The target is POC1 centriolar protein homolog B from Clupeocephala.

Target sequence: MASVLEDPTLERHFKGHKDAVTCADFNPNQKQLATGSVDKTLMIWNLAPKGRAFRFVGHQDAITGLQFSQSGGLVASSSKDRTVRLWTPSM

Starting nanobody, numbered sequentially along the chain: QVQLVESGGGLVQAGDSLRVSCAGSGFSSSAILVGWFRQAPGKEREFVASIVFTSIKVYADSVRGRFTISRDNAESMMYLQMNSLKPEDTAVYYCAAKEVSQGSPVRRDDMDYWGQGTQVTVSS

Co-folded model of the target and the binder:
Amino acid sequence: MASVLEDPTLERHFKGHKDAVTCADFNPNQKQLATGSVDKTLMIWNLAPKGRAFRFVGHQDAITGLQFSQSGGLVASSSKDRTVRLWTPSM
Amino acid sequence: QVQLVESGGGLVQAGDSLRVSCAGSGFSSSAILVGWFRQAPGKEREFVASIVFTSIKVYADSVRGRFTISRDNAESMMYLQMNSLKPEDTAVYYCAAKEVSQGSPVRRDDMDYWGQGTQVTVSS
Repeated sequence: MASVLEDPTLERHFKGHKDAVTCADFNPNQKQLATGSVDKTLMIWNLAPKGRAFRFVGHQDAITGLQFSQSGGLVASSSKDRTVRLWTPSM
Repeated sequence: QVQLVESGGGLVQAGDSLRVSCAGSGFSSSAILVGWFRQAPGKEREFVASIVFTSIKVYADSVRGRFTISRDNAESMMYLQMNSLKPEDTAVYYCAAKEVSQGSPVRRDDMDYWGQGTQVTVSS
């Protein structure tokens, strides 16, 4: 997974993180993007035009990895806080 | 009811490679933190590597670049490919797991289920 969340033909800015984005993953359904950041949060972005984004807070240090489950119904995240957390992205 | 069974240990020479496997069954959750730990004689058990889903991997500094953890969730198998083995890698290797549920963080070193262990011996 690339560490930079920029596209070669800019279609949409994903603004909301207060520090570097460290990881990203697409939902297998291709309708959502998850991003994790040094700012200790992850965000779920709905990719439809004018789609909303949701911020998930809980980790106590930088997000180091994230991945959607195979079904796309869950996201797991890891952090420098030495924990793993599980999130439901369908909100 | 959860069971973890390690296999693939053995005696090898320094510089060799070895792959150990862990078969897991009896889990009720689709999100499982799985990992390898090792214990050498007279030492405390230490973390080696862990994985969630297929790509969220963490390694101890002492094995980074030499060991690769991987998983096939469809078959409930987890693997540790150990390359460039050294005598200090000699230990009993344990597969361990913790079910991850929404709402609570899970520490990578706080495992609920443990296998019986498989011996890896690296001779010089």

All structures and outcomes here are computed predictions that have not been tested by experiment.

As long as Ser55→Asn is included, the binder is predicted to track the starting design, our initial template, closely. In the binder's CDR2, Ser55 hydrogen-bonds to target Gln67 through both backbone and side chain. Asn keeps the backbone bond and replaces the other with packing, so the serine hydroxyl appears dispensable. The template keeps Ser55.

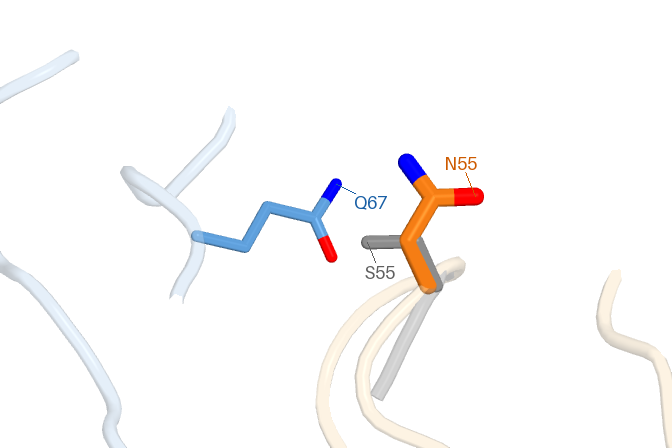
Ser55→Asn beside target Gln67, with the old side chain in gray, the new one in orange and the target in blue. Dashes in these pictures mark polar contacts in a single prediction; the text goes by what most predictions agree on, which may be fewer bonds.

Applied together to the template, Val52→Leu, Ile56→Thr, Val100→Arg and Val106→Ile strongly disfavor predicted binding. In the template's CDR2, Val52 rests on target Val84, and Ile56 on target Leu66, Gln67 and Ala76. In CDR3, Val100 grazes target Leu86 and Val106 pairs its backbone with target Val84. The mutant cannot be placed reliably, so no single mutation can be blamed, and all are discarded.

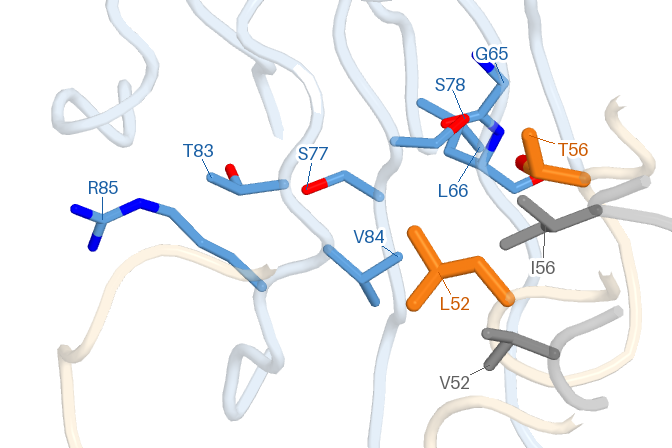
Ile56→Thr and Val52→Leu laid onto the template's pose, near target Leu66, Ser78 and Val84.

A quick look at Thr54→Trp: it seems to hurt predicted binding badly. The backbone of this CDR2 residue still bonds to target Gln67, but the side-chain hydrogen bond is gone and the indole lies against target Gln70. Losing that bond, accommodating a large ring, or both may be responsible. Thr54 stays.

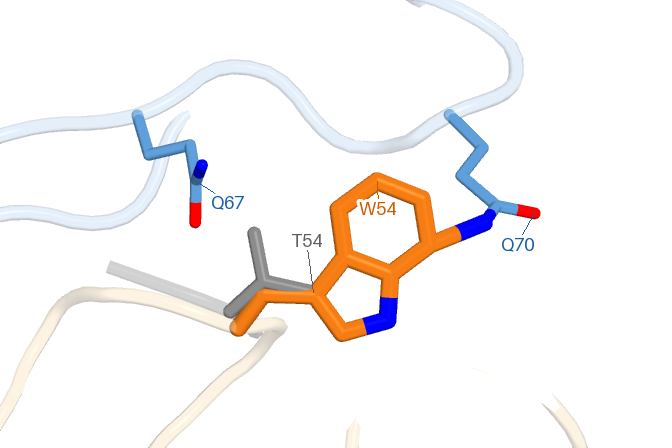
Thr54→Trp with target Gln67 and Gln70.

Once Ile56→Gln is made, the binder is expected to hold the target more loosely. Gln still touches target Leu66 and Gln67, trades Ala76 for Gly65, and hydrogen-bonds to Ser78 and the Leu66 backbone. CDR3 gains contacts with target Arg85 and Trp87, but binder Arg108 loses its backbone pairing with target Arg82. New hydrogen bonds need not be a net gain, since polar groups must give up water to form them. The template is unchanged.

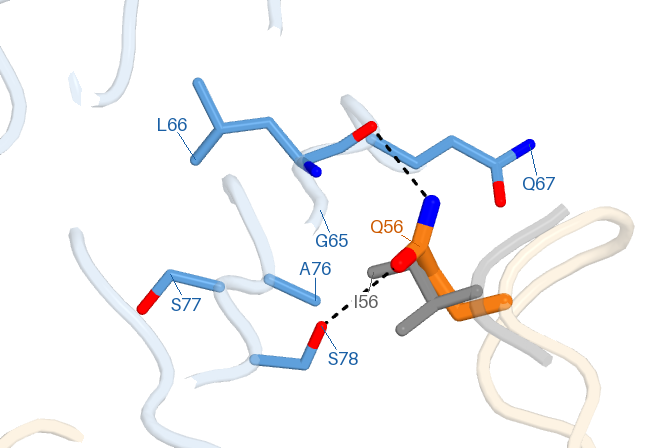
Ile56→Gln among target Gly65, Leu66, Gln67, Ala76 and Ser78.

With Ser30→Trp, Ala31→His, Ile56→Ala and Arg107→Phe included, the binder is predicted to fall far short of the template. The mutant has no dependable pose. It adds bulk to CDR1, where Ser30 skims target Leu74 and Ala31 meets target Leu86, and removes much of the side chain at 56. Any relief from removing binder Arg107's positive charge near target Arg82 is hidden in the combined result. Nothing is kept.

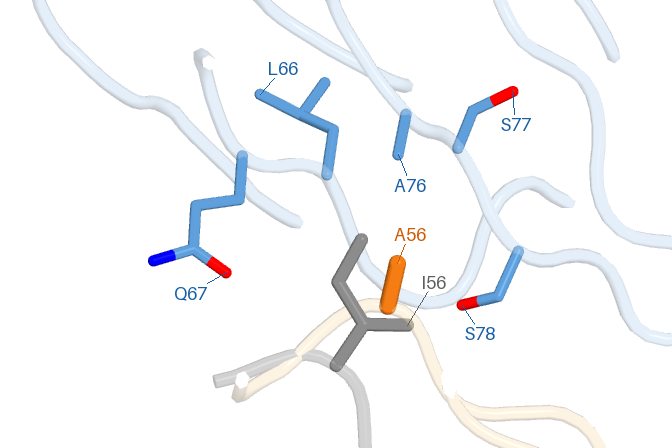
Ile56→Ala with target Leu66, Gln67, Ala76 and Ser78.

Applied to the template, Phe53→Tyr favors binding in the prediction. Both rings, at this CDR2 position, lie against target Gln67, Phe68, Ser69 and Ala76, so the contacts do not explain the gain. A hydroxyl may suit this partly polar surface, although no new hydrogen bond appears. This mutant becomes the template.

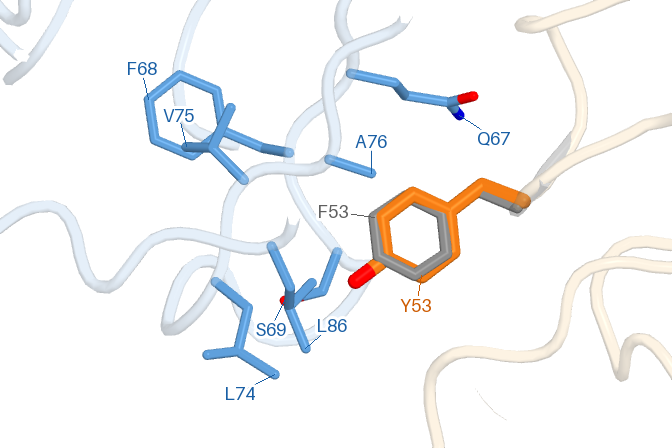
Phe53→Tyr against target Gln67, Phe68, Ser69 and Ala76.

A first look at Ile56→Val, Lys57→Thr, Val58→His and Gly103→Asp: together they seem to help predicted binding. Val56 keeps target Leu66 and Gln67 and touches Ser78 in place of Ala76, which binder Val52 now reaches. Thr57 just brushes target Ser78, while His58 and Asp103 make no lasting contact. CDR2 may fit more snugly, but the credit belongs to the set, and all four mutations enter the template.

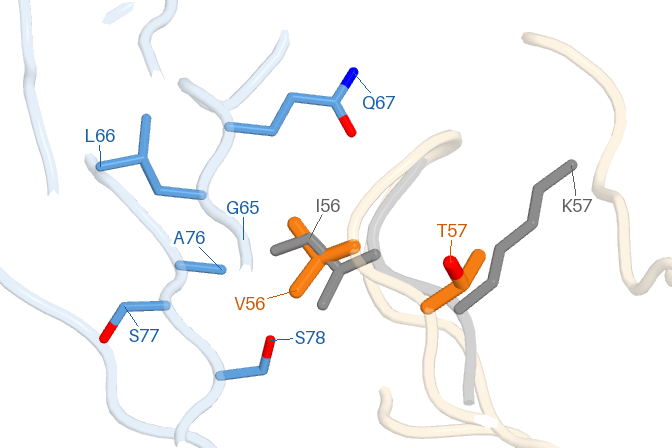
Ile56→Val and Lys57→Thr near target Leu66, Gln67, Ala76 and Ser78.

Once Val106→Thr is made, the binder is predicted to bind much as before. Either residue pairs its backbone with target Val84, which lies in a strand. Such a bond needs no particular side-chain atom, and Thr preserves valine's β-branched shape, which probably explains the tolerance. The template retains Val106.

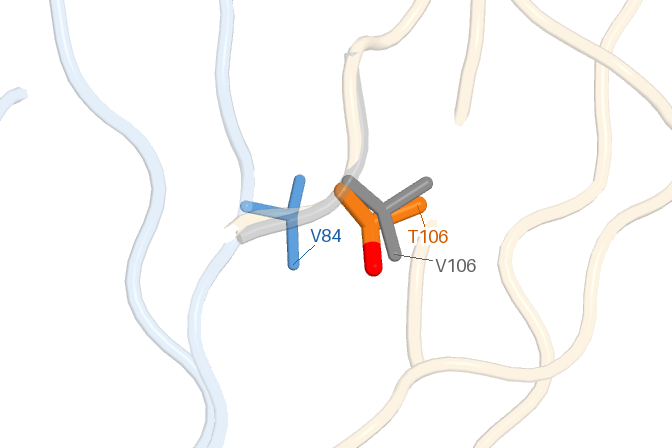
Val106→Thr beside target Val84.

As long as Tyr53→Ile is included, the binder is expected to underperform the template. Ile still meets target Gln67, Ser69 and Ala76 but no longer reaches Phe68. A new salt bridge from binder Asp109 to target Arg82 does not make up the difference. Hydrophobicity alone seems insufficient here, and the broad, flat ring of Tyr53 stays.

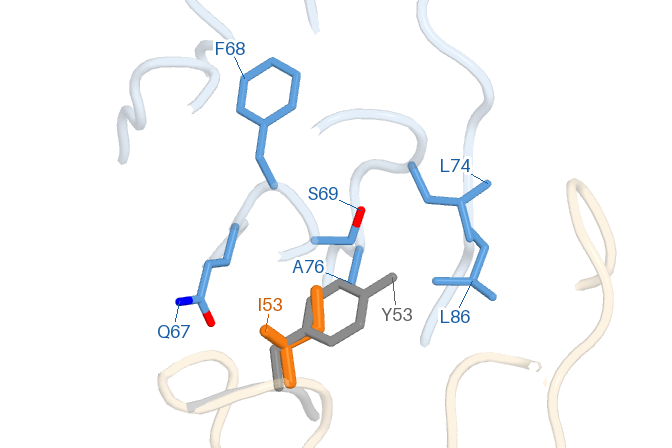
Tyr53→Ile with target Gln67, Phe68, Ser69 and Ala76.

Applied as a group, Tyr53→Met, Val106→Leu, Arg107→Lys and Arg108→Gln weigh heavily against predicted binding. Met, like Ile, misses target Phe68. Leu106 preserves the backbone pairing with target Val84, but Lys107 and Gln108 only graze target Arg82, and Arg108's hydrogen bonds to the backbones of target Ser79 and Arg82 disappear. Both CDR2 and CDR3 lose contacts, so the cost cannot be apportioned. The mutant is set aside.

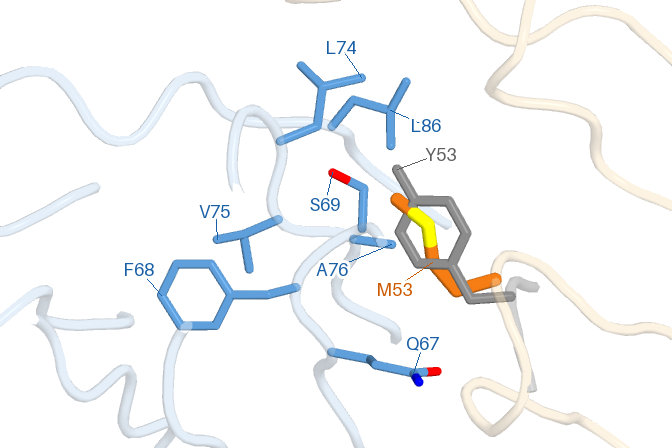
Tyr53→Met with target Gln67, Phe68, Ser69 and Ala76.

A quick look at Arg108→Leu: it seems neutral for predicted binding. Leu gives up the hydrogen bond to target Ser79 but, unlike Gln in the previous mutant, still packs against target Arg82 and pairs with its backbone. Binder Arg107 also ceases to crowd that like charge. Backbone pairing and packing thus appear to matter more at 108 than the guanidinium group. The template keeps Arg108.

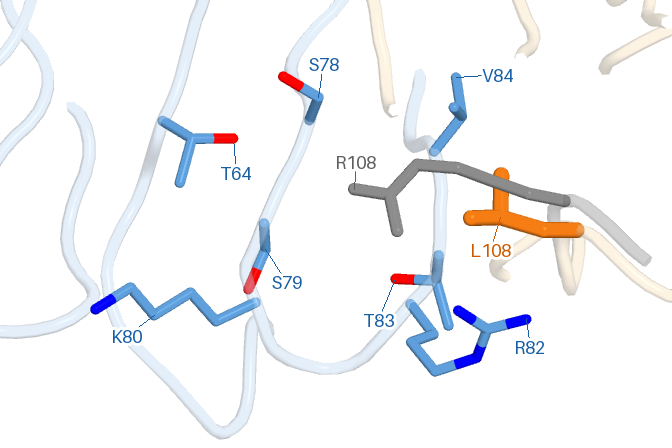
Arg108→Leu near target Ser78, Ser79, Arg82 and Thr83.

Once Tyr53→Asn, Thr54→Val, Ser101→Arg and Val106→Tyr are made, the binder is predicted to bind far more loosely. No trustworthy pose emerges. The mutant removes both the ring at 53 and the hydroxyl that bonds to target Gln67, while enlarging CDR3 residues near target Leu86 and Val84. The CDR2 losses are plausible causes given the earlier single mutants, but neither is isolated here. The template stands.

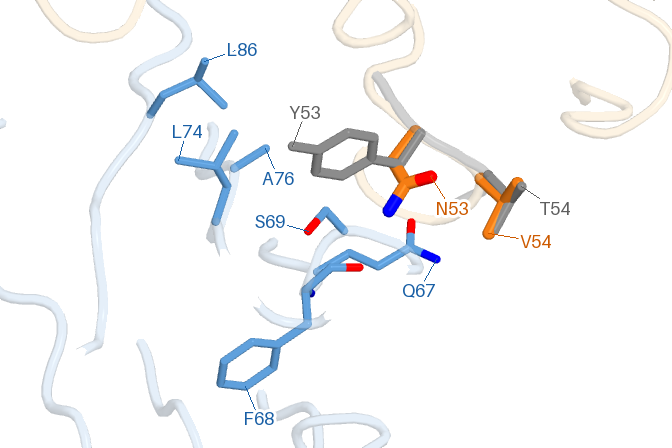
Tyr53→Asn and Thr54→Val laid onto the template's pose, near target Gln67, Phe68, Ser69 and Ala76.

With Val100→Tyr included, the binder is expected to do less well than the template. In the current template, Val100 sits against both target Val84 and Leu86, whereas Tyr touches only Leu86. A compact aliphatic side chain probably nestles against this hydrophobic pair more easily than a long, rigid ring. Val100 remains.

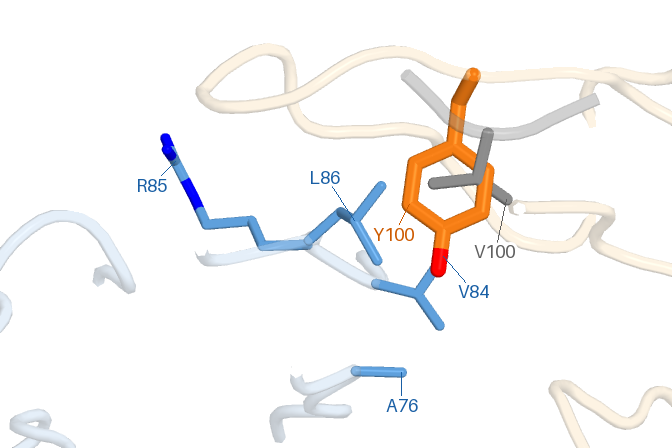
Val100→Tyr near target Val84 and Leu86.

Applied to the template, Ala31→Pro is predicted to be binding-neutral. Pro loses alanine's contact with target Leu86, but neighboring binder Ile32 picks it up, and some CDR2 packing shifts as well. CDR1 seems able to cover this leucine in more than one way. Ala31 is kept.

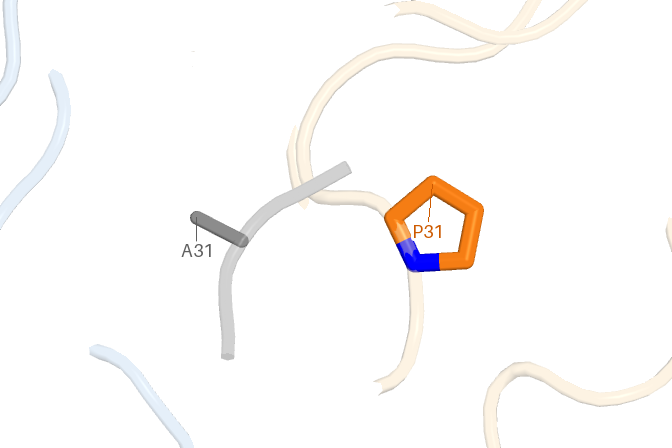
Ala31→Pro with the old binder laid onto the new pose, and no target residue close enough to be drawn.

A first look at Val52→Ile: it seems to help predicted binding. Ile contacts the same target residues, Ala76 and Val84, while binder Leu33 gains contact with Val84 and binder Gln102 leaves target Leu86. One extra carbon probably fills this hydrophobic patch better while preserving β-branching. Leu, which lacks that branching, appeared only alongside other mutations and cannot settle the point. Ile52 joins the template.

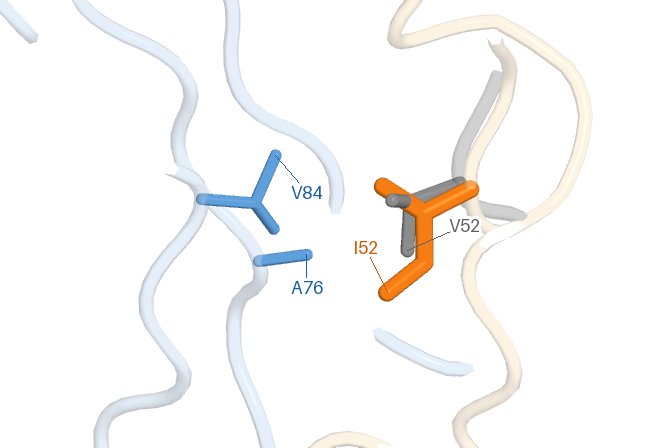
Val52→Ile against target Ala76 and Val84.

Once Pro105→Thr is made, the binder is expected to hold the target about as before. In CDR3, Pro lies against target Thr83 and Arg85. Thr keeps the Thr83 contact and hydrogen-bonds to Arg85, while binder Asp103 forms bonds to target Thr88. These polar gains may only offset the loss of proline's packing and rigidity. Pro105 stays.

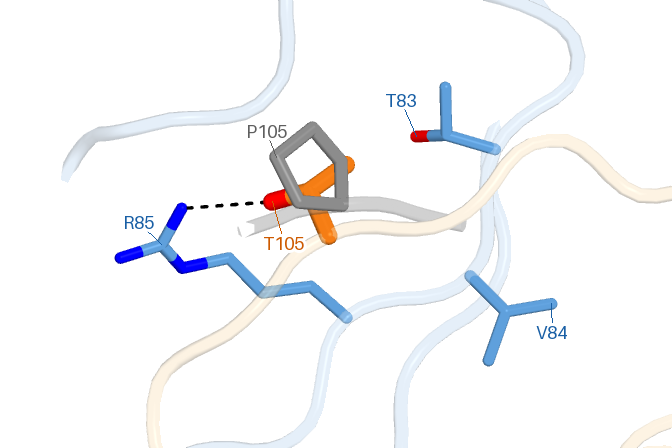
Pro105→Thr with target Thr83, Val84 and Arg85.

As long as Ser101→Tyr is included, the binder is predicted to stay level with the template. Both side chains make only glancing contact with target Leu86, so the added ring apparently finds little surface to bury. A new hydrogen bond from binder Arg108 to the backbone of target Thr83 brings no clear benefit. Ser101 is retained.

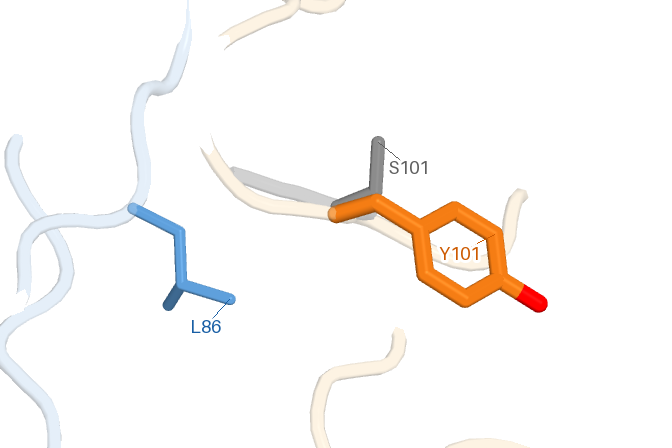
Ser101→Tyr near target Leu86.

Applied to the template, Ile52→Trp sharply disfavors predicted binding. Where Ile sits against target Ala76 and Val84, the Trp mutant yields no reliable pose to inspect. The likely reason is steric: a site with room for one carbon more than valine need not have room for an indole. Ile52 stays.

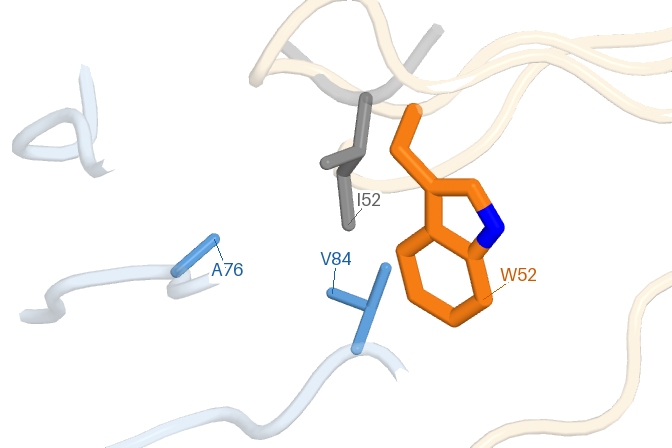
Ile52→Trp with target Ala76 and Val84.

The best design overall carries Val52→Ile, Phe53→Tyr, Ile56→Val, Lys57→Thr, Val58→His and Gly103→Asp. It is predicted to bind far better than the starting nanobody, and its interface is modelled with confidence.

Final sequence: QVQLVESGGGLVQAGDSLRVSCAGSGFSSSAILVGWFRQAPGKEREFVASIIYTSVTHYADSVRGRFTISRDNAESMMYLQMNSLKPEDTAVYYCAAKEVSQDSPVRRDDMDYWGQGTQVTVSS

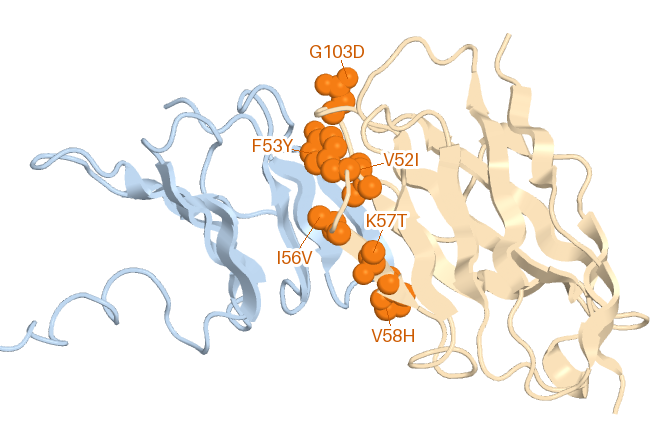
The final complex, with the target in pale blue, the binder in pale orange and the side chains that differ from the start as orange spheres.

Against this target, the predictions favor a close-fitting CDR2 laid across the strands. Binder position 52 does best with Ile, a medium-sized aliphatic residue, against target Ala76 and Val84. Position 53 prefers an aromatic ring that reaches target Phe68, with Tyr ahead of Phe. Position 54 favors small, polar Thr bonded to target Gln67, while 55 accepts Ser or Asn. Position 56 appears to suit a branched hydrophobic residue against target Leu66, though Val improved the design only as part of a group.

In CDR3, the predictions favor compact Val at 100 beside target Leu86, and backbone pairing from 106 to target Val84 and from 108 to target Arg82. Side chains there have some freedom: Thr serves at 106 and Leu at 108, and the single mutations at 101 and 105, like that at 31 in CDR1, change little. The choices to avoid are Trp at 52 or 54, loss of the ring at 53, Gln at 56 and Tyr at 100. Extra hydrogen bonds alone bring no predicted gain in these mutants, so fit deserves attention first.